# Fitting a nanobody to a heavy-metal-associated domain

Our target comes from a heavy-metal-associated domain-containing protein of Candidatus Scalindua sp.: MLKQKNITVEITGMSCASCAQKIESAIGNAEGVSESIVNFATRKATVTGSVSAEEIHKIIEDLSYSVVKDEALAVSEESSSPS

Our binder starts as this nanobody: QVQLVESGGGLVQPGGSLRLSCAASGITIIGNSVGWYRQAPGKQRELVARSLRNGNTKYADSVKGRFTISRDNDKSTVYLQMNSLKPEDTAVYYCNIIWFDPDYDDLTNSWGQGTQVTVSS

Co-folded model of the target and the binder:
């Protein structure tokens, strides 16, 4: 799908590993998300899909966590097969 | 190095069943997102089923209730159980793993070579 993209956001307010799992599950349940990974150690959520960064921010904020806002929030297209 | 090998495709009559397998080497499937895509001639590759690392599963509307994705962690193998097959399910089916590459601090996709499924009487 040409609409698929990787979105990375930094999250503040996570105090435990179960917080990361809660956020990951909520993002993964949203329409348009193909995969989400929330890394507690790095405080980063990486999301692949056709979803917008604003939708991801809203999901995180609805759970009472905060997103680090930066105009350079990376939207990187990583479609690769080394073979 | 990550390699994915699909198997289990073939010719089946409408209403029949097939089970596809995807063996992963060079990486564990534990904690990684795995999925099945398909591509019919002259069409774009489309999602069929995905098992996310959080335990959630997602299916294309056209296959809901008929297809089931599953894993065998001990064998590093992903399965797609396909029941009630229809001619429109005819396609090359591809296995996909999305994994976090710490060298790039980002998600990486790996793909298999595909296995042909043909549903025809």
């Amino acid at each position: 799908m040409l609409k698929q993209k990787n979105i990375t956001v930094e999250i503040t307010g996570m105090s435990c590993a179960s917080c990361a799992q809660k956020i990951e599950s909520a993002i993964g349940n949203a329409e348009g998300v193909s995969e989400s990974i929330v890394n507690f150690a790095t405080r980063k959520a990486t999301v692949t899909g056709s979803v917008s960064a604003e939708e991801i921010h809203k999901i995180i904020e609805d759970l009472s966590y905060s997103v680090v806002k930066d105009e350079a929030l990376a939207v990187s297209e990583e479609s690769s097969s080394p073979s | 190095q990550v390699q994915l090998v699909e198997s289990g495709g073939g010719l089946v009559q409408p209403g029949g069943s097939l089970r596809l397998s995807c063996a992963a080497s060079g990486i564990t499937i534990i904690g990684n997102s795995v999925g099945w895509y398909r591509q019919a001639p002259g069409k774009q590759r489309e999602l069929v089923a995905r098992s996310l690392r959080n335990g959630n599963t997602k299916y294309a509307d056209s296959v809901k209730g008929r297809f089931t994705i599953s894993r065998d962690n001990d064998k590093s193998t992903v399965y797609l159980q396909m029941n009630s097959l229809k001619p429109e399910d005819t396609a090359v089916y591809y296995c996909n793993i999305i994994w976090f590459d710490p060298d790039y601090d980002d998600l990486t996709n790996s793909w298999g070579q595909g296995t042909q499924v043909t549903v025809s009487s």

The site we are looking at includes the target's strand residues Q4, N6, T8, S34 to I37, N39 and K44 to T48. Beside them lie E24, G28 and N29 in a helix, and L2, A30 and V33 in loops. All structures here are predicted, and every verdict on binding is computed from them, not measured.

We number the nanobody sequentially along its chain and compare each step with the parent sequence, meaning the best design so far.

## CDR3 and the target's strands

We begin with L107F, in the binder's CDR3 loop, and it is predicted to boost binding. The starting nanobody has no reliable placement on the target. With phenylalanine it gains one: the ring lies against target E35, S36, I37, T46, V47 and T48, and the residue's backbone hydrogen-bonds to target N6. A broad, flat side chain plausibly covers these strands better than a branched one. This variant becomes the parent sequence.

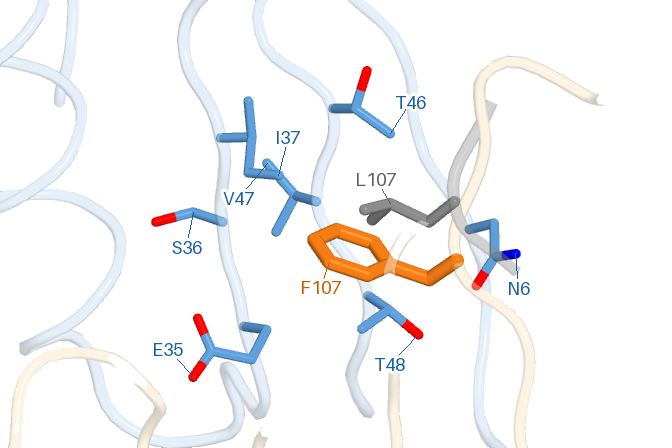
L107F beside target N6, E35 to I37 and T46 to T48, with the old side chain gray, the new one orange and target residues blue. Each close-up shows one of several predicted models, with close polar atoms joined by dashes; the text follows the consensus of the predictions, so the two can differ.

Two residues back, D105G is predicted to diminish binding. The aspartate forms a salt bridge with target K44, and with glycine the binder's placement becomes uncertain. Losing a side chain that reaches the target may be the cost, or the loop may become too flexible. We keep D105.

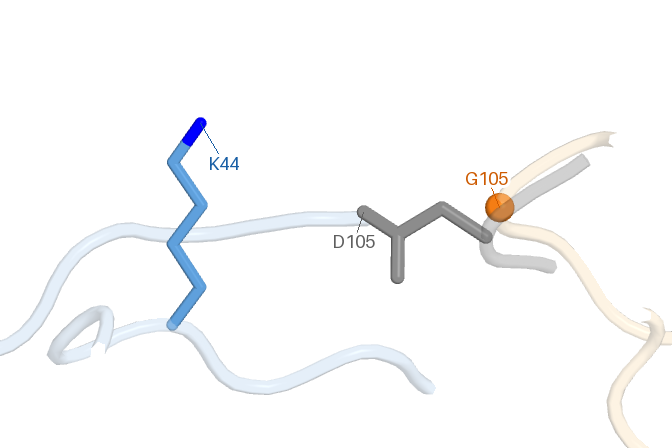
D105G beside target K44.

The next step, I98S, sharply diminishes predicted binding. This CDR3 isoleucine rests against target T48, whereas the serine variant yields no dependable complex. Threonine offers a methyl group for nonpolar packing, which a small, polar serine probably cannot use. I98 stays.

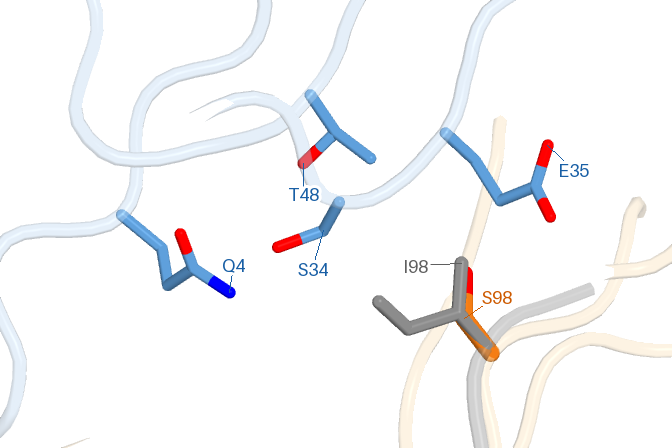
I98S laid onto the parent's pose, near target Q4, S34, E35 and T48.

Back at binder position 107, F107A is predicted to diminish binding greatly. Alanine leaves only a methyl group where the ring spans the strands around target I37 and T46, and no convincing arrangement remains. Alanine could still make the backbone hydrogen bond to target N6, so lost packing is the likelier cause.

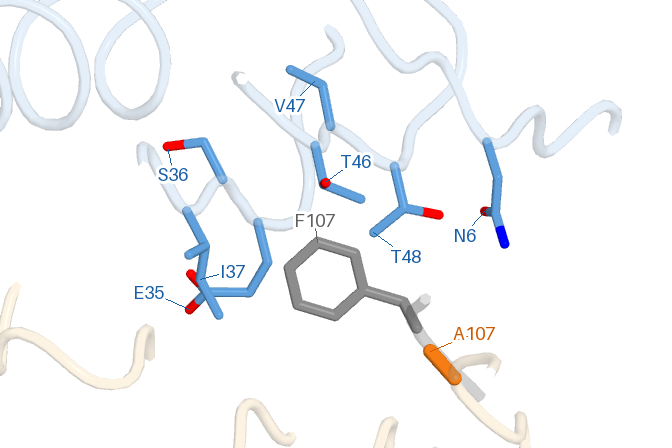
F107A on the parent's pose, with target N6, E35 to I37 and T46 to T48.

What about F107Y? It too is expected to diminish binding steeply. Tyrosine keeps the ring that covers the strands, yet the binder no longer has a clear position. Perhaps the added hydroxyl finds no room, or is buried without a partner. The parent sequence keeps phenylalanine.

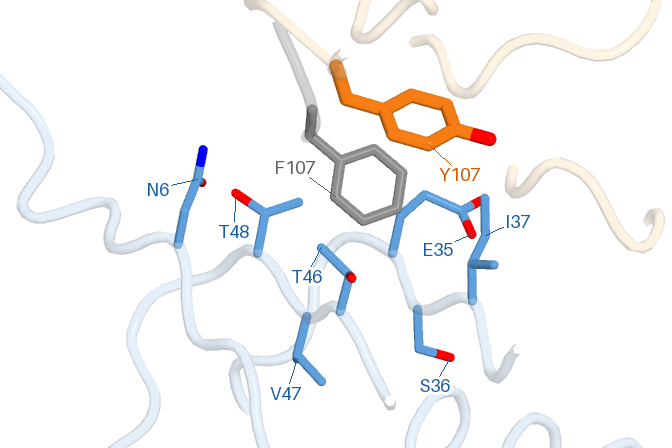
F107Y overlaid on the parent's pose, among target N6, E35 to I37 and T46 to T48.

Next door, the charge reversal D106K is predicted to boost binding. Aspartate both touches and hydrogen-bonds to target N6, while lysine only touches it, so the contacts don't explain the gain. The target is acidic overall and may favor a positive charge here, but that is an inference. We carry K106 forward.

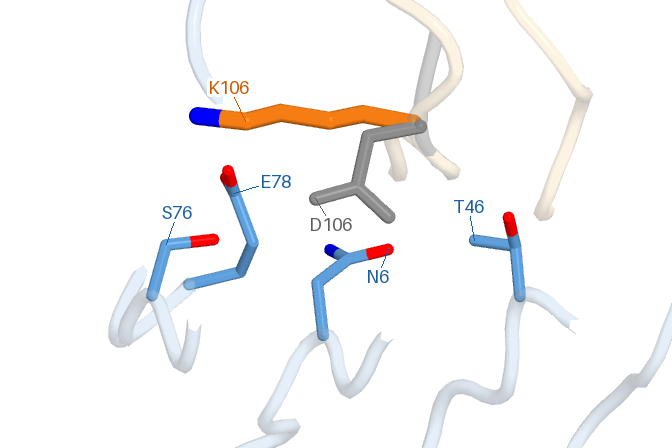
D106K with the old binder laid onto the new pose, showing target N6, T46, S76 and E78.

In this new parent sequence, F107G greatly diminishes computed binding. Glycine has nothing to lay across the target's strands, and the complex is left unresolved. That agrees with the alanine result, with a looser backbone as a possible extra cost. We set it aside.

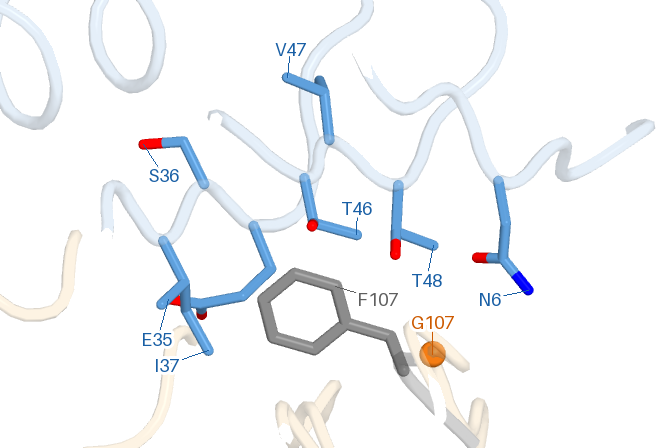
F107G facing target N6, E35 to I37 and T46 to T48.

## CDR2 and CDR3 across the site

Moving to CDR2, we come to R50P, which is predicted to diminish binding severely. The arginine leans on target S34, and the proline variant has no well-defined placement. Proline removes that long side chain and also constrains the backbone, so either change could contribute. R50 remains.

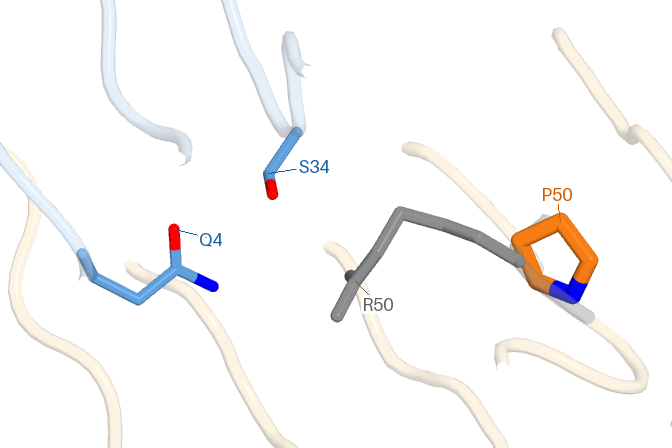
R50P near target Q4 and S34.

The substitution F107L restores the starting residue and strongly diminishes predicted binding. The ring's spread of contacts gives way to an uncertain complex, just as at the outset, even with K106 present. Hydrophobicity alone seems insufficient here, and we retain F107.

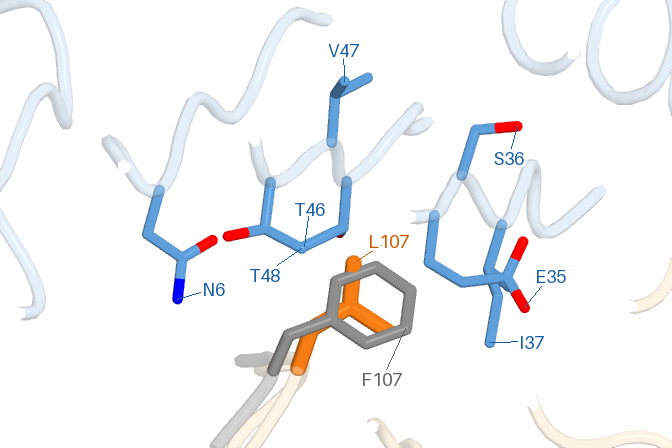
F107L against target N6, E35 to I37 and T46 to T48.

With K58Y, in CDR2, binding is predicted to diminish markedly. The lysine hydrogen-bonds to the backbone of target G28, A30 and V33 and lies against N29, where the helix runs into a loop. With tyrosine, no trustworthy arrangement emerges. A flexible chain ending in an ammonium group can serve several carbonyls at once, which a rigid phenol probably cannot. We keep the lysine.

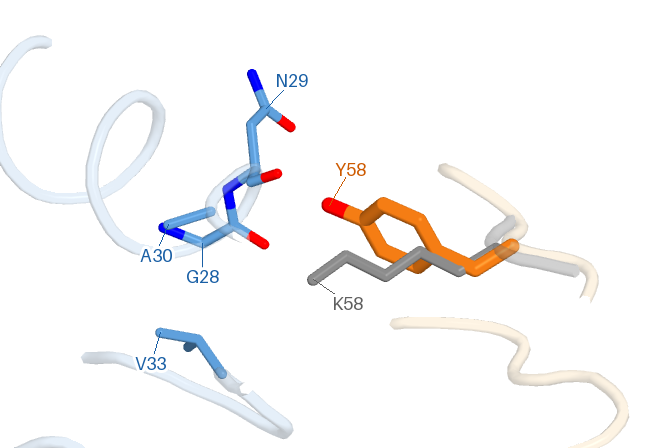
K58Y placed on the parent's pose, beside target G28, N29, A30 and V33.

Returning to CDR3, D105F is predicted to boost binding. In the current parent sequence, the aspartate no longer pairs with target K44 and only grazes T46. Phenylalanine reaches across target T8, I37, N39, K44, A45 and T46, and its backbone hydrogen-bonds to T46. The ring appears to use the nonpolar parts of a fairly polar surface.

Elsewhere, the binder's framework residue Y37 gains a hydrogen bond to target S34 and loses contact with L2, while binder N109 gains a hydrogen bond to target Q4. F105 joins the parent sequence.

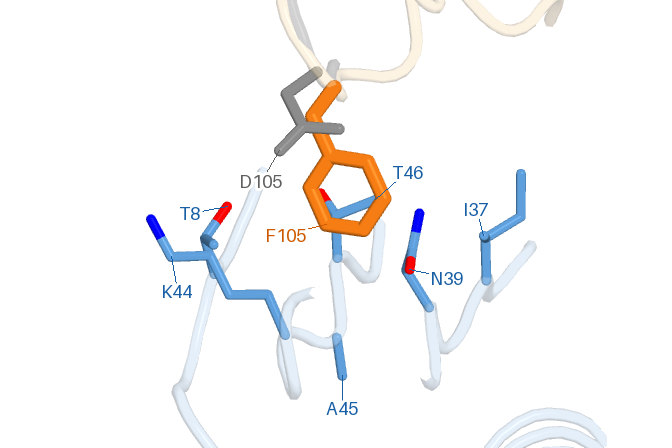
D105F among target T8, I37, N39 and K44 to T46.

At the same position, F105L diminishes modelled binding. Like the aspartate before it, leucine merely brushes target T46, which suggests that covering this patch takes the ring's size and shape. Binder R53 picks up a salt bridge with target E24, and binder Y37 gives up its hydrogen bond to target S34. We stay with F105.

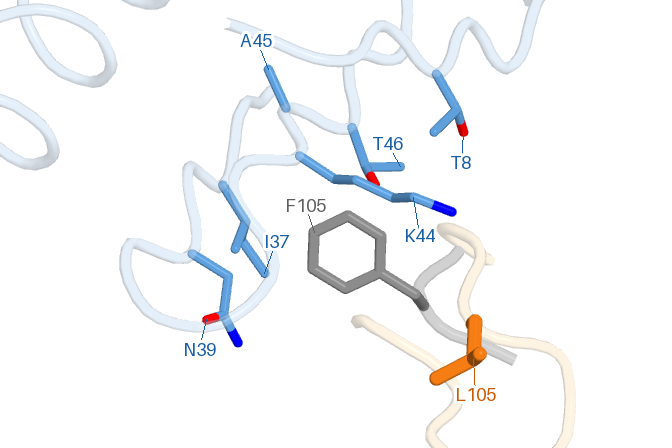
F105L alongside target T8, I37, N39 and K44 to T46.

Now comes a pair, L52Q+T108E, and together they are predicted to boost binding. In CDR2, glutamine keeps the leucine's contact with target E35 and adds hydrogen bonds to the backbone of target G28 and S34. In CDR3, position 108 makes no lasting contact as either residue. Meanwhile, binder I98 loses contact with target E35, and binder N109 loses its packing and hydrogen bond with target Q4.

The glutamine's amide offers a tempting explanation, but neither substitution is tested alone, so the credit belongs to the pair. Both go forward.

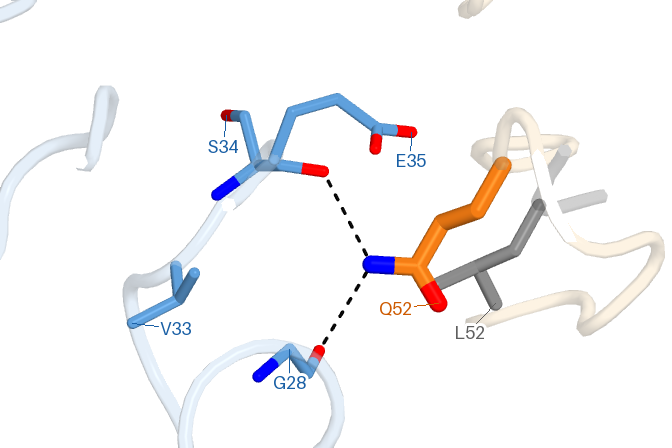
L52Q with target G28, V33, S34 and E35.

Another pair, N96T+F107Q, lies within CDR3 and is expected to diminish binding greatly. Binder N96 has only a glancing contact with target Q4, whereas F107 covers the strands, and the double variant cannot be placed reliably. The other substitutions at 107 make the missing ring our main suspect, though N96T may contribute. Neither is kept.

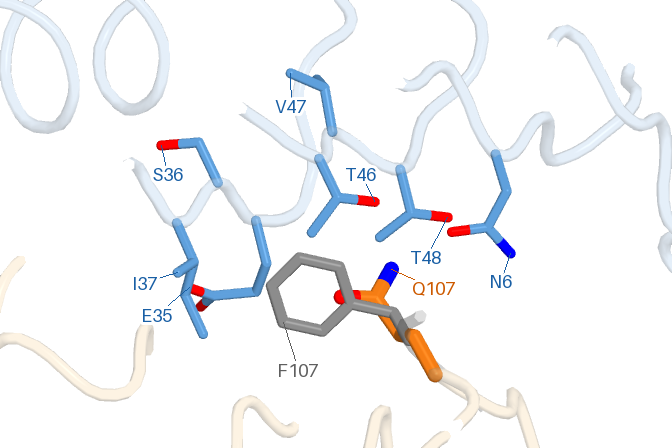
F107Q laid onto the parent's pose, with target N6, E35 to I37 and T46 to T48.

The reversion K106D is predicted to diminish binding. Lysine now only skims target N6 and T46, while aspartate recovers its packing and hydrogen bond with N6. Again the contacts don't account for the result, but the preference for lysine holds in both backgrounds. An extra hydrogen bond need not mean a better design, and K106 stays.

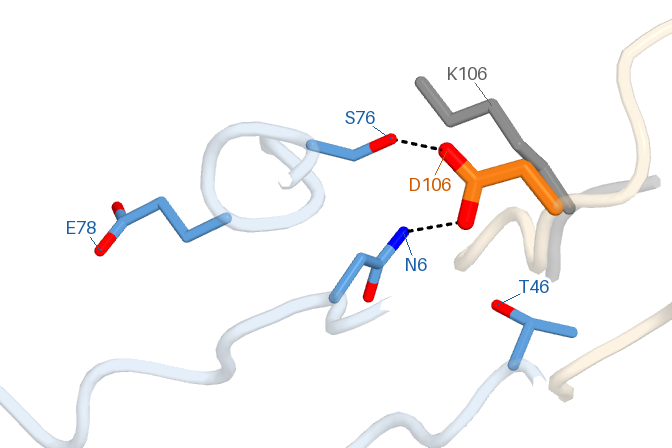
K106D shown with target N6, T46, S76 and E78.

## CDR1 and CDR2 around target S34 and E35

In CDR1, S33R sharply diminishes predicted binding. The serine sits against target E35 and hydrogen-bonds to it. We might imagine arginine pairing with that glutamate, but the variant has no settled position on the target. The space may be too tight for so long a side chain. We keep serine.

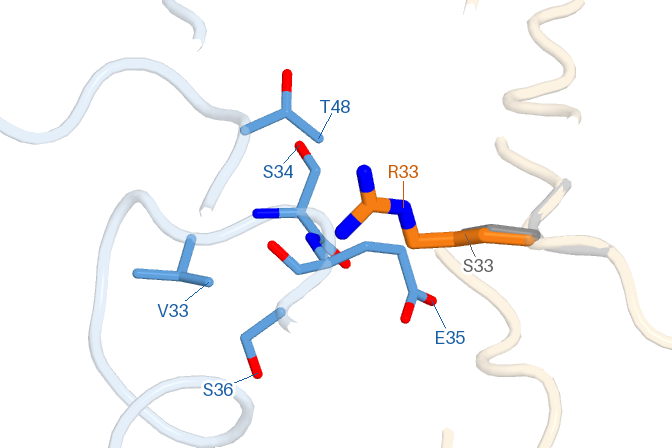
S33R overlaid on the parent's pose, near target V33 to S36 and T48.

S33L is likewise predicted to diminish binding by a wide margin. Leucine cannot replace the serine's hydrogen bond to target E35, and the complex again becomes uncertain. Both replacements are larger than serine, which suggests that this position suits a small hydrogen-bond donor. The parent sequence is unchanged.

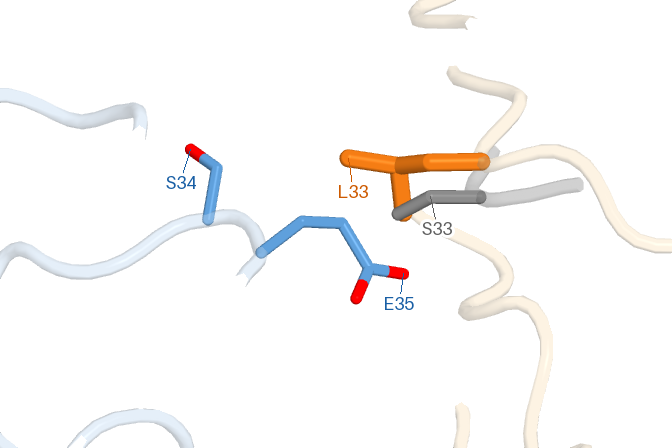
S33L beside target S34 and E35.

For Q52I+R53N, in CDR2, computed binding diminishes steeply. Binder Q52 supplies hydrogen bonds to the target's backbone. Binder R53 forms salt bridges with target E24 and E35, lies against E35 and I37, and hydrogen-bonds to the backbone of S36, while its own backbone bonds to E35.

The variant gives no dependable complex. Isoleucine's side chain cannot hydrogen-bond, and asparagine lacks arginine's charge and reach, so either loss could be responsible. Q52 and R53 remain.

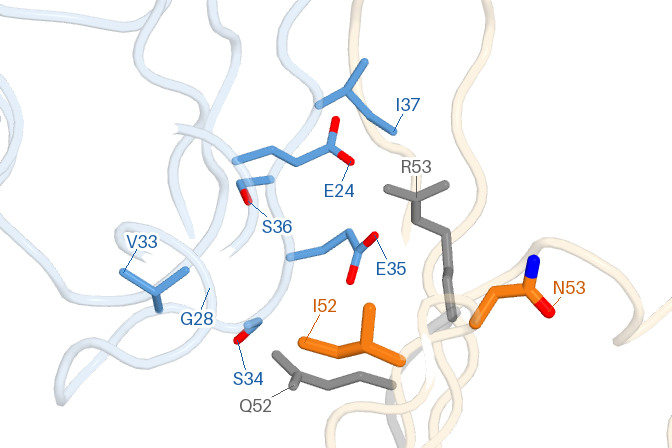
Q52I+R53N among target E24, G28 and V33 to I37.

The substitution R50S is predicted to diminish binding greatly. The binder still finds a position on the target, but serine makes no sustained contact where arginine meets target S34. Binder Q52 also loses its contact with target E35 and its bond to the G28 backbone, and binder K58 stops packing against target N29.

Binder I98 regains contact with target E35, and binder N109 its hydrogen bond to target Q4, without making up the difference. Taken with the proline result, this suggests that the arginine helps seat CDR2 as a whole. We keep R50.

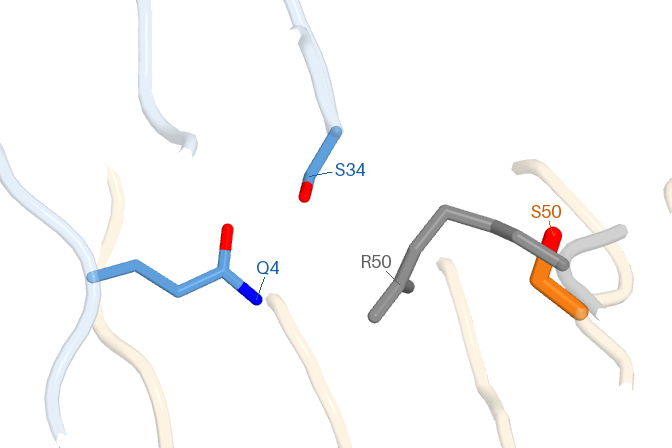
R50S next to target Q4 and S34.

## The whole interface

The best design overall carries L52Q+D105F+D106K+L107F+T108E. Together, these substitutions are predicted to boost binding greatly over the start, and the interface is modelled with confidence.

Here is its sequence: QVQLVESGGGLVQPGGSLRLSCAASGITIIGNSVGWYRQAPGKQRELVARSQRNGNTKYADSVKGRFTISRDNDKSTVYLQMNSLKPEDTAVYYCNIIWFDPDYFKFENSWGQGTQVTVSS

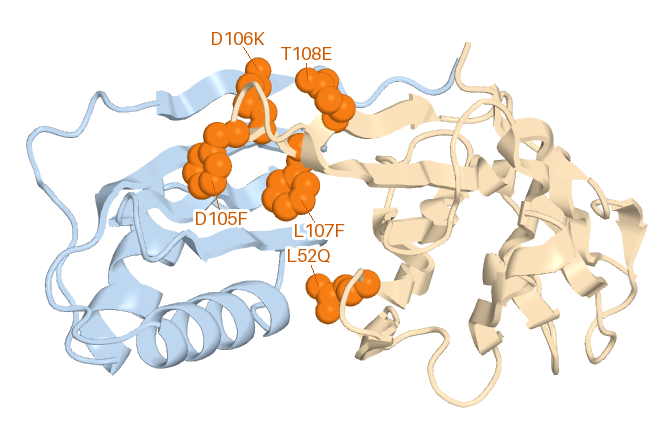
The final complex, with the target pale blue, the binder pale orange and side chains that differ from the start as orange spheres.

So what does this target want from a binder? Over its strands, the predictions favor phenylalanine rings at binder positions 105 and 107. Leucine falls short at both, and 107 does not even tolerate tyrosine. Nonpolar neighbors complete the patch, with binder I98 against target T48 and binder F100, which is never varied, against target I37 and T46.

Around target E35 and the helix, the predictions favor polar side chains of suitable length. On the binder, that means a small serine at 33, arginine at 50 against target S34, and lysine at 58 to reach the target's backbone. Glutamine at 52 and arginine at 53 fit the same picture, although their evidence comes from paired substitutions. At binder position 106, lysine is preferred to aspartate despite making little contact.

The changes to avoid, on these predictions, are replacing either of the rings at 105 and 107, adding bulk at 33, shrinking the side chains at 50 or 98, and trading the lysine at 58 for tyrosine.